# Fitting a nanobody to a RelE/ParE toxin

How do you cover a surface where oily side chains sit right beside charged ones? Nonpolar groups gain from being buried, while charges give up their water reluctantly unless they get hydrogen bonds in return. That is the problem posed by a mostly helical site on our target, a RelE/ParE family toxin from a type II toxin-antitoxin system in Phenylobacterium.

Target sequence: MKVLISGPAQSDLRAAFEFLREHNPRTAFAQMDDLLATIRGLEDLSARGRLGRIAGTRELVARTGHVIAYLLRADAVVILRIRHGRQDWPA

Starting nanobody: QVQLVESGGGLVQPGGSLRLSCAASGFTIDNYATGWFRQDPGKEREFVAALYQLIGITAYADSVKGRFTISRDNAKNTLYLQMNNPKPEDTAVYYCARLLGMSSMTNPGNVEYWGQGTQVTVSS

Computed backbone of the complex, before any changes:
Amino acid sequence: MKVLISGPAQSDLRAAFEFLREHNPRTAFAQMDDLLATIRGLEDLSARGRLGRIAGTRELVARTGHVIAYLLRADAVVILRIRHGRQDWPA
Amino acid sequence: QVQLVESGGGLVQPGGSLRLSCAASGFTIDNYATGWFRQDPGKEREFVAALYQLIGITAYADSVKGRFTISRDNAKNTLYLQMNNPKPEDTAVYYCARLLGMSSMTNPGNVEYWGQGTQVTVSS
């Protein structure tokens, strides 16, 4: 399956990197690489995430502590949001 | 299939300019980290510049900062390297690359896909 990253998820990725660079600049690249690798891994293992809190979605927790919310379409995985555990998340 | 096809290489005089292009197919460049590397014969490929468009990051090797500019055209799915004020030491084969991540900048082994390369020669 291909992975599609929504506009909001792209903004979330930028915010995640900016936060990591500000607080942990030496590890920010490695942590972003790990996060991006986790997202790309959904090309092959698209159903590995748990059922999400929002109906019809799934969630996958990256080693960085980010939660990736996504949905499955017939031919694609659509990344909806990427949030750290301290951010508000759909209840 | 992912393909990266470089063009625009050639001979340039010191102090001149040259623009390299990399036409990407099989993926959208705005969703991936992409960049440029270069190689002298008998040496390992070295990092030149990278663009992580999704997170708004550009990075350059110290040797090219202020002289080279990486950019892209999403409508043409094409990555560019503008080479201003080139020096003889910039002579190399230049490769377009799709990167696994930001760590690829220090480790060419983390490059997912390479282009075929384009020769740039800066006259001495």
């Amino acid at each position: 399956m291909k992975v599609l990253i929504s506009g909001p998820a792209q903004s979330d990725l930028r915010a995640a990197f900016e936060f990591l660079r500000e607080h942990n600049p030496r590890t920010a690249f490695a942590q972003m690489d790990d996060l991006l690798a986790t997202i790309r891994g959904l090309e092959d293992l698209s159903a590995r995430g748990r059922l999400g809190r929002i109906a019809g979605t799934r969630e996958l927790v990256a080693r960085t502590g980010h939660v990736i919310a996504y949905l499955l379409r017939a031919d694609a995985v659509v990344i909806l949001r990427i949030r750290h555990g301290r951010q508000d998340w759909p209840a | 299939q992912v393909q990266l096809v470089e063009s625009g290489g050639g001979l340039v005089q010191p102090g001149g300019s040259l623009r390299l292009s990399c036409a990407a197919s099989g993926f959208t460049i705005d969703n991936y980290a992409t960049g440029w590397f270069r190689q002298d014969p008998g040496k390992e490929r070295e990092f030149v510049a990278a663009l992580y468009q999704l997170i708004g990051i550009t990075a350059y090797a110290d040797s090219v900062k202020g002289r080279f500019t990486i950019s892209r055209d999403n409508a043409k799915n094409t990555l560019y390297l503008q080479m201003n004020n080139p020096k003889p030491e910039d002579t190399a084969v230049y490769y377009c690359a799709r990167l696994l991540g930001m760590s690829s900048m220090t480790n060419p082994g983390n490059v997912e896909y390479w282009g075929q390369g384009t020769q740039v020669t800066v006259s001495s």

Every structure and outcome here is computed, so statements about binding describe how good a modelled interface looks, with no experiment behind them. Each trial alters the baseline, the best design so far. Numbering is sequential along each chain, not an antibody scheme, and residues belong to the nanobody unless marked as the target's.

## The rim around the target's R40

Trial 1 makes the swap E112D in CDR3, shortening a glutamate that only grazes the target's R40. In this variant, predicted binding is about as strong as in the baseline, so E112 stays. The new pose is uncertain, but keeping the charge at such a marginal contact plausibly changes little.

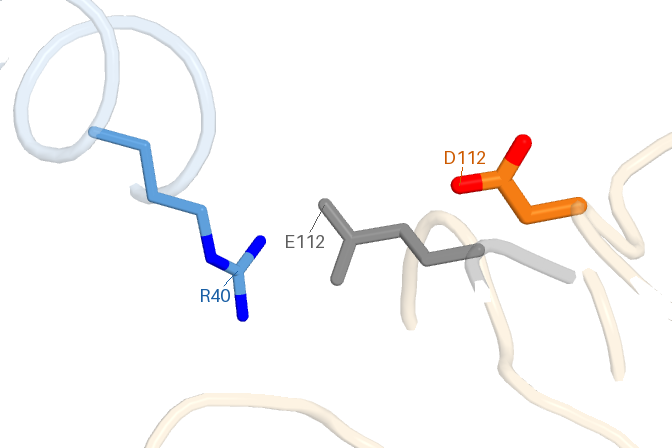
E112D beside the target's R40, with the old side chain in gray, the new one in orange and the target in blue. Throughout, dashed lines are the polar contacts of just the one model drawn; some don't hold up in repeat predictions, and the text doesn't count them.

Trial 2 pairs D30R in CDR1 with G101P in CDR3. D30 has no lasting contact, and G101 just brushes the target's D33. When these swaps enter the baseline, predicted binding weakens, and both are dropped. No reliable pose shows why. Proline may constrain the loop, or the charge reversal may be unwelcome on a site bearing arginines.

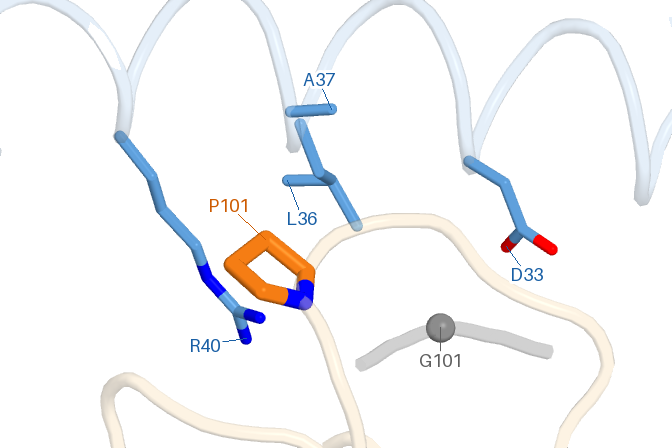
G101P laid onto the earlier design's pose, with the target's D33, L36, A37 and R40.

Trial 3, Y32F, removes the hydroxyl from a CDR1 tyrosine that rests against the target's R40 and hydrogen-bonds to its E43. The variant shows essentially unchanged predicted binding, and Y32 stays. The phenylalanine cannot be placed with confidence, but the result suggests that the hydroxyl's bond contributes little.

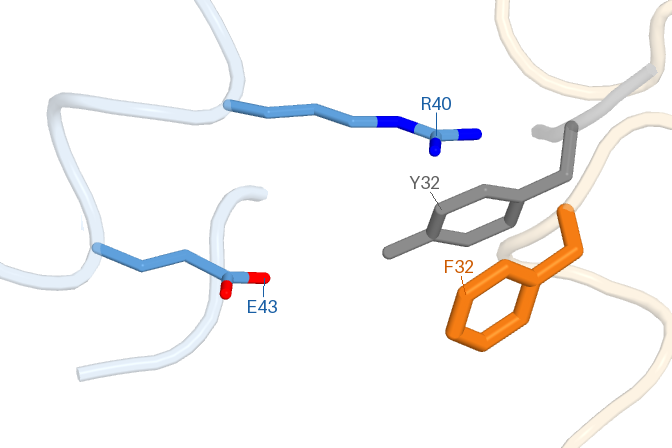
Y32F with the target's R40 and E43.

## CDR3 along the target's F29 and D33

Trial 4 is M105Y, replacing a CDR3 methionine that leans on the target's F29. In this variant, predicted binding is far stronger, and it becomes the baseline.

Y105 meets the same phenylalanine, and a flat, fairly rigid ring probably makes a better partner for it than a flexible chain does. Other contacts shift too: the backbone of Q53 gains a hydrogen bond to the target's R14, while I55 leaves the target's L13 and M102 leaves its F17. Some of the benefit may come from this resettling.

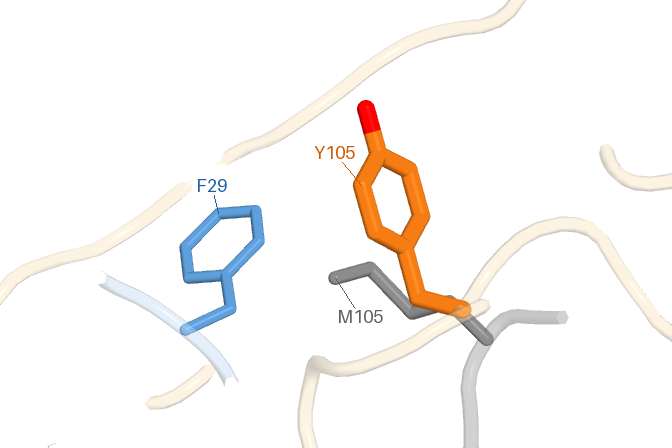
M105Y with the target's F29.

Trial 5 combines Y52R, G101S and S103R. In CDR2, Y52 lies against the target's L36 and hydrogen-bonds to its R40. G101 skims the target's D33, while S103 bonds to that aspartate through both backbone and side chain, and also to the backbone of the target's A30. With these swaps introduced, predicted binding weakens sharply, and none is kept.

There is no dependable pose, and the blame cannot be divided. Arginine might seem a natural partner for aspartate, but it is probably too long to reproduce serine's close hydrogen bonds.

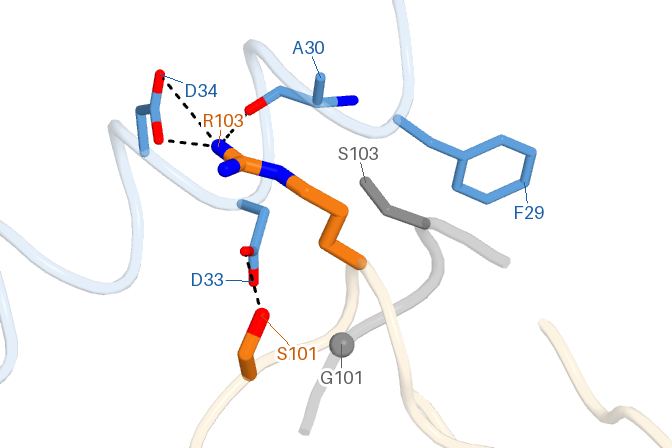
S103R and G101S with the target's F29, A30, D33 and D34.

Trial 6, M102G, removes a side chain that presses on the target's F29, at a position whose backbone bonds to the target's D33. The variant shows greatly reduced predicted binding and is discarded. Its pose is unresolved, but glycine likely costs both nonpolar contact and the stiffness that holds the backbone in place.

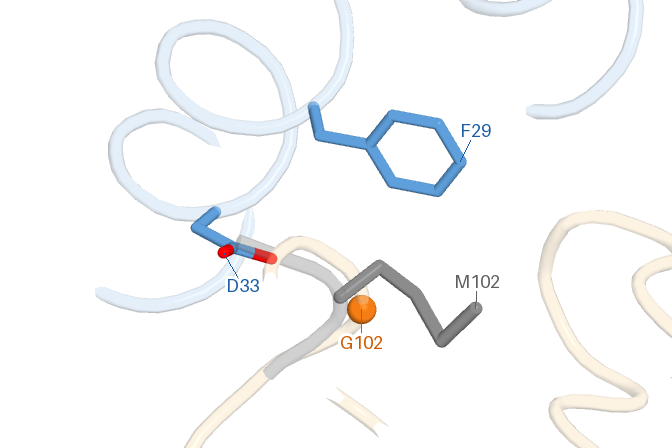
M102G with the target's F29 and D33.

Trial 7 brings Q53Y in CDR2 together with S103T. Q53 bonds through its backbone to the target's R14, and S103 to the target's A30 and D33. In this variant, predicted binding is stronger, and both swaps join the baseline.

Y53 and T103 keep the same hydrogen bonds, as makes sense for a backbone contact and a conserved hydroxyl. The contacts do not explain the gain or say which swap supplies it.

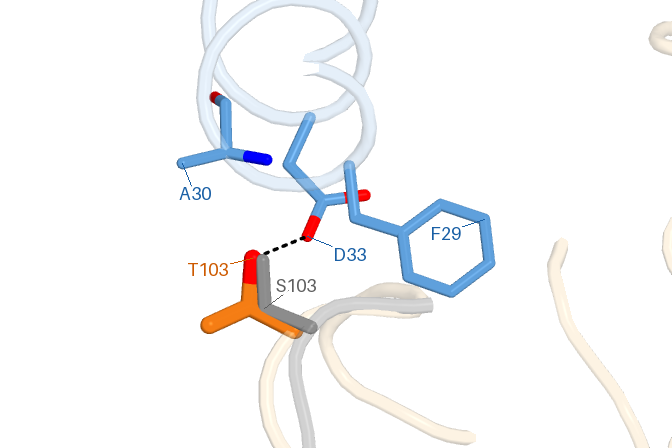
S103T with the target's F29, A30 and D33.

## CDR1 and the nonpolar middle of the site

Trial 8 makes N31I and A33T in CDR1, plus L54I in CDR2. The backbone of N31 bonds to the target's R40, and A33 has no regular partner. L54 nestles against the target's I5, Q10 and L13, with a backbone bond to its R14. When these swaps are introduced, predicted binding weakens, so the baseline stands.

The backbone bonds at 31 and 54 survive. I31 adds packing against the target's V3, I5 and R40, I54 trades the target's L13 for its L36, and T33 stays unengaged. Nearby, Y32 picks up the target's E43, and I55 moves from the target's L36 to its F17. In CDR3, however, Y105 loses the target's F29 and T103 its bond to the target's A30. Contacts gained at one end may be paid for at the other.

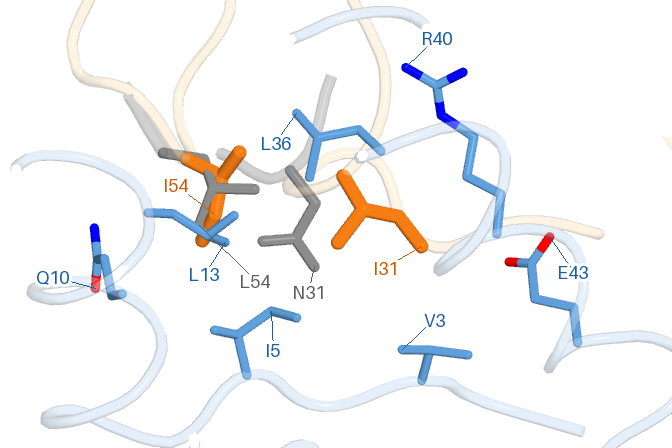
L54I and N31I with the target's V3, I5, Q10, L13, L36, R40 and E43.

Trial 9 combines Y32W, I55Y and M102I. Y32 rests on the target's R40, I55 in CDR2 on its M32 and L36, and M102 on its F29, with a backbone bond to its D33. The variant shows much poorer predicted binding and is set aside. With no trustworthy pose, we can only infer that larger rings or a branched side chain at 102 fit badly.

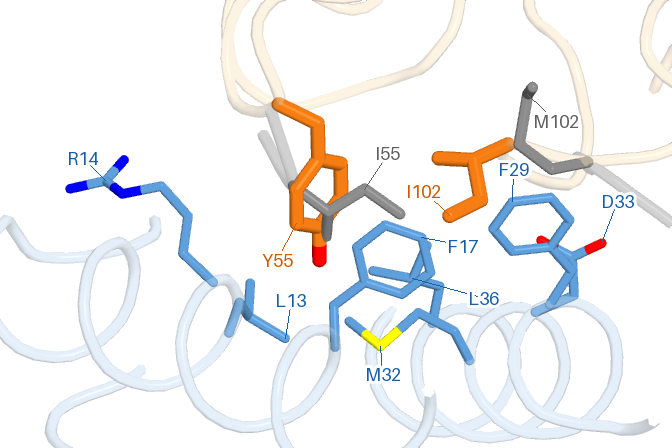
I55Y and M102I with the target's L13, R14, F17, F29, M32, D33 and L36.

Trial 10 repeats M102G, now alongside Y53 and T103. The methionine still touches the target's F29 and bonds through its backbone to the target's D33. In this variant, predicted binding is far weaker, and M102 stays. The pose is again uncertain, but the newer residues apparently cannot make up for the missing side chain.

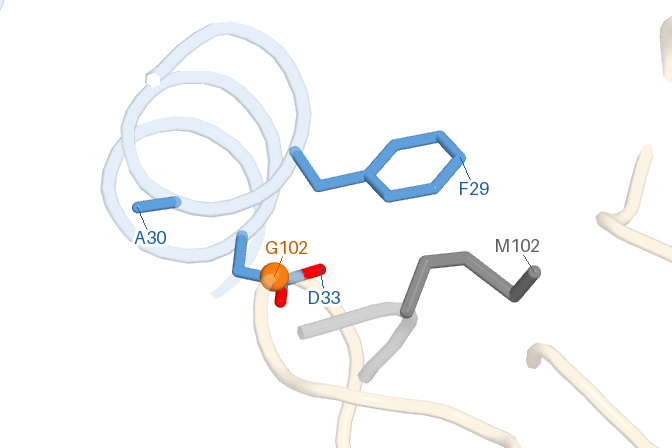
M102G laid onto the earlier design's pose, with the target's F29, A30 and D33.

Trial 11 makes N31I and A33T while leaving L54 alone. As before, N31 has a backbone bond to the target's R40, and A33 has no stable contact. When this pair enters the baseline, predicted binding weakens, and it is dropped.

I31 keeps that bond and packs against the target's V3, I5, R40 and E43, while T33 grazes the arginine. Y32 and the backbone of T28 gain bonds to the target's E43. Meanwhile Y52 loses its bond to the target's R40, L54 shifts from the target's Q10 to its L36, and I55 loses that leucine. The pair is thus unfavorable even without L54I, perhaps because it draws CDR2 out of position.

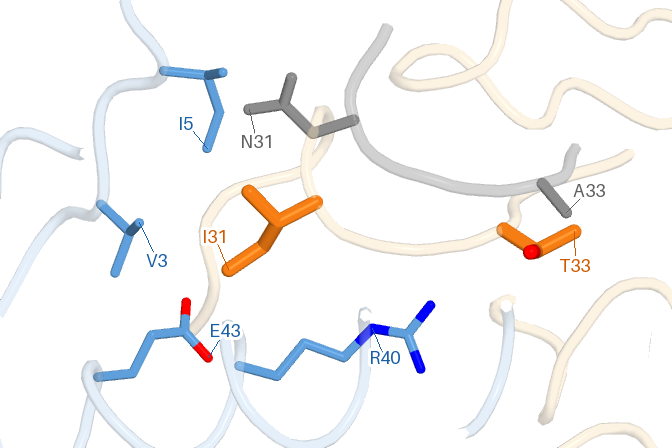
N31I and A33T with the target's V3, I5, R40 and E43.

Trial 12 makes N31T and Y32Q. Both old residues meet the target's R40, N31 by a backbone bond and Y32 by packing. The variant shows about the same predicted binding, so the baseline is retained. T31 preserves the bond, while Q32 hardly reaches the arginine, suggesting that a ring at 32 is dispensable here.

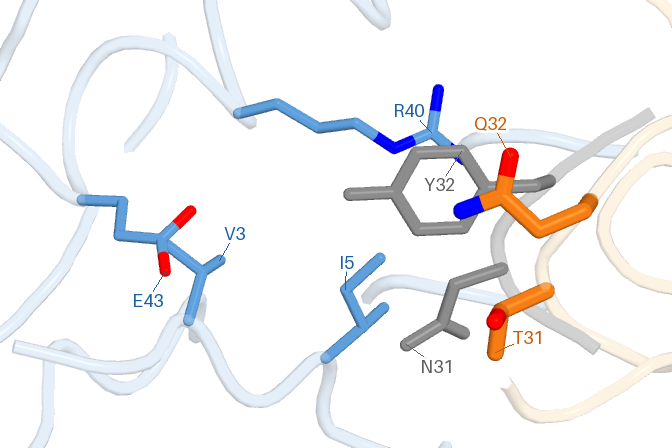
N31T and Y32Q with the target's V3, I5, R40 and E43.

## Around the target's F17 and F29

Trial 13 pairs I57A in CDR2 with M102G. I57 lies across the target's F17 and F29, and M102 engages its F29 and D33. In this variant, predicted binding is far weaker, and the pair is discarded. No clear pose emerges. M102G alone could account for the loss, so we learn little about alanine at 57.

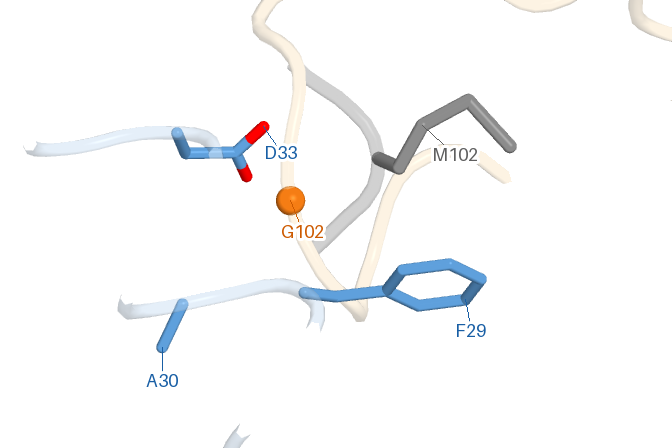
M102G overlaid on the earlier design's pose, beside the target's F29, A30 and D33.

Trial 14 combines I57A, G101L and T103S. I57 touches the target's F17 and F29, G101 scarcely meets its D33, and T103 hydrogen-bonds to its A30 and D33. When these swaps are introduced, predicted binding improves, and all three are carried forward.

A57 still reaches both phenylalanines, and L101 now packs against the target's D33. S103 keeps the backbone and side-chain bonds to that aspartate and rests against the target's F29 and A30, though the hydrogen bond to the alanine goes. In CDR2, Y53 settles onto the target's R14 as L54 loses its backbone bond there, and I55 exchanges the target's L36 for its F17. Trimming two side chains while enlarging another may seat the loops more closely, but no single swap can claim the credit.

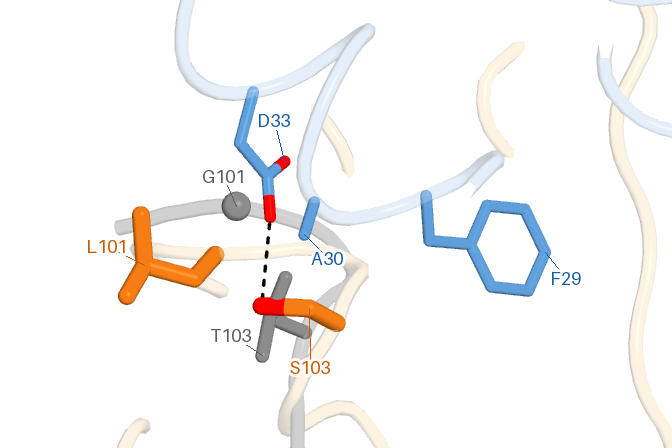
T103S and G101L with the target's F29, A30 and D33.

## The helix from the target's D33 to R40

Trial 15 makes Y32W, L54I and S103P. Y32 now only brushes the target's R40, and L54 contacts its I5, Q10 and L13. S103 sits against the target's F29 and A30 while bonding to its D33. The variant shows greatly reduced predicted binding and is not kept.

Its pose is unreliable. Proline is a natural suspect, since it has neither a backbone NH nor a hydroxyl to offer aspartate, but the other two swaps have also appeared in unfavorable combinations.

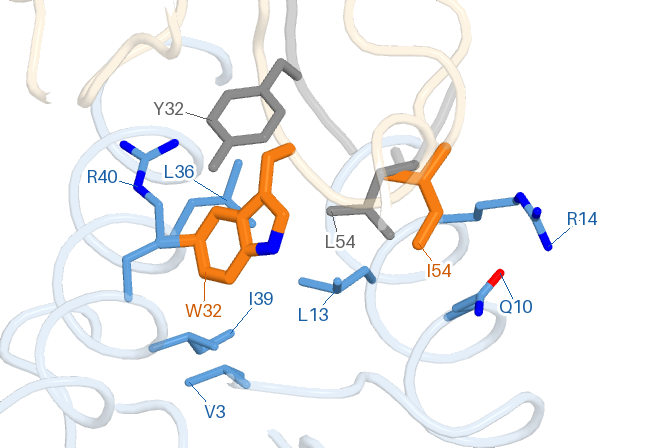
L54I and Y32W with the target's V3, Q10, L13, R14, L36, I39 and R40.

Trial 16 pairs Y32N with Y52K. Y32 skims the target's R40, while Y52 hydrogen-bonds to that arginine and covers the target's L36. In this variant, predicted binding is far weaker, and the baseline holds.

The nanobody adopts a different pose, with K52 forming a salt bridge to the target's D33 and N32 making no consistent contact. The charge pair probably cannot repay the loss of the tyrosine's fit, and it may compete with CDR3 for the aspartate.

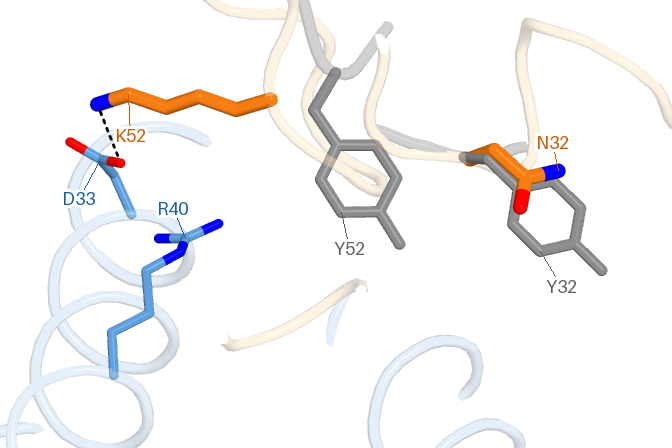
Y52K and Y32N with the target's D33 and R40, the old binder laid onto the new pose.

## What this target wants

The best design comes from trial 14. It carries Q53Y, I57A, G101L and M105Y, with position 103 back at serine. Its interface is confidently modelled, and its predicted binding is far better than that of the starting nanobody.

Final sequence: QVQLVESGGGLVQPGGSLRLSCAASGFTIDNYATGWFRQDPGKEREFVAALYYLIGATAYADSVKGRFTISRDNAKNTLYLQMNNPKPEDTAVYYCARLLLMSSYTNPGNVEYWGQGTQVTVSS

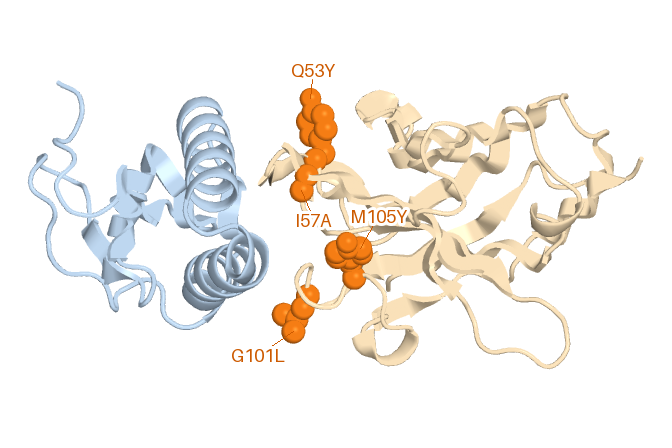
The whole final complex, with the target in pale blue, the nanobody in pale orange and the side chains that differ from the start as orange spheres.

The predictions favor a CDR3 that fits closely around the target's F29 and D33. That means an aromatic tyrosine at 105, methionine's long nonpolar chain at 102, and a small hydroxyl-bearing serine or threonine at 103. Leucine at 101 and alanine at 57 suit the site as part of a combination.

In CDR2, they favor tyrosines at 52 and 53 beside the target's R40 and R14, with L54 and I55 covering the nonpolar middle. CDR1 allows some latitude: position 32 accepts phenylalanine, or glutamine alongside threonine at 31, with little predicted change.

The clearest thing to avoid is glycine at 102. The predictions also disfavor N31I with A33T, and combinations that put positive charge at 52 or 103, proline at 101 or 103, or tryptophan at 32, although none of those swaps is tested alone. Overall, the favored designs cover the target's nonpolar side chains and meet its charges with neutral, well-placed hydrogen bonds.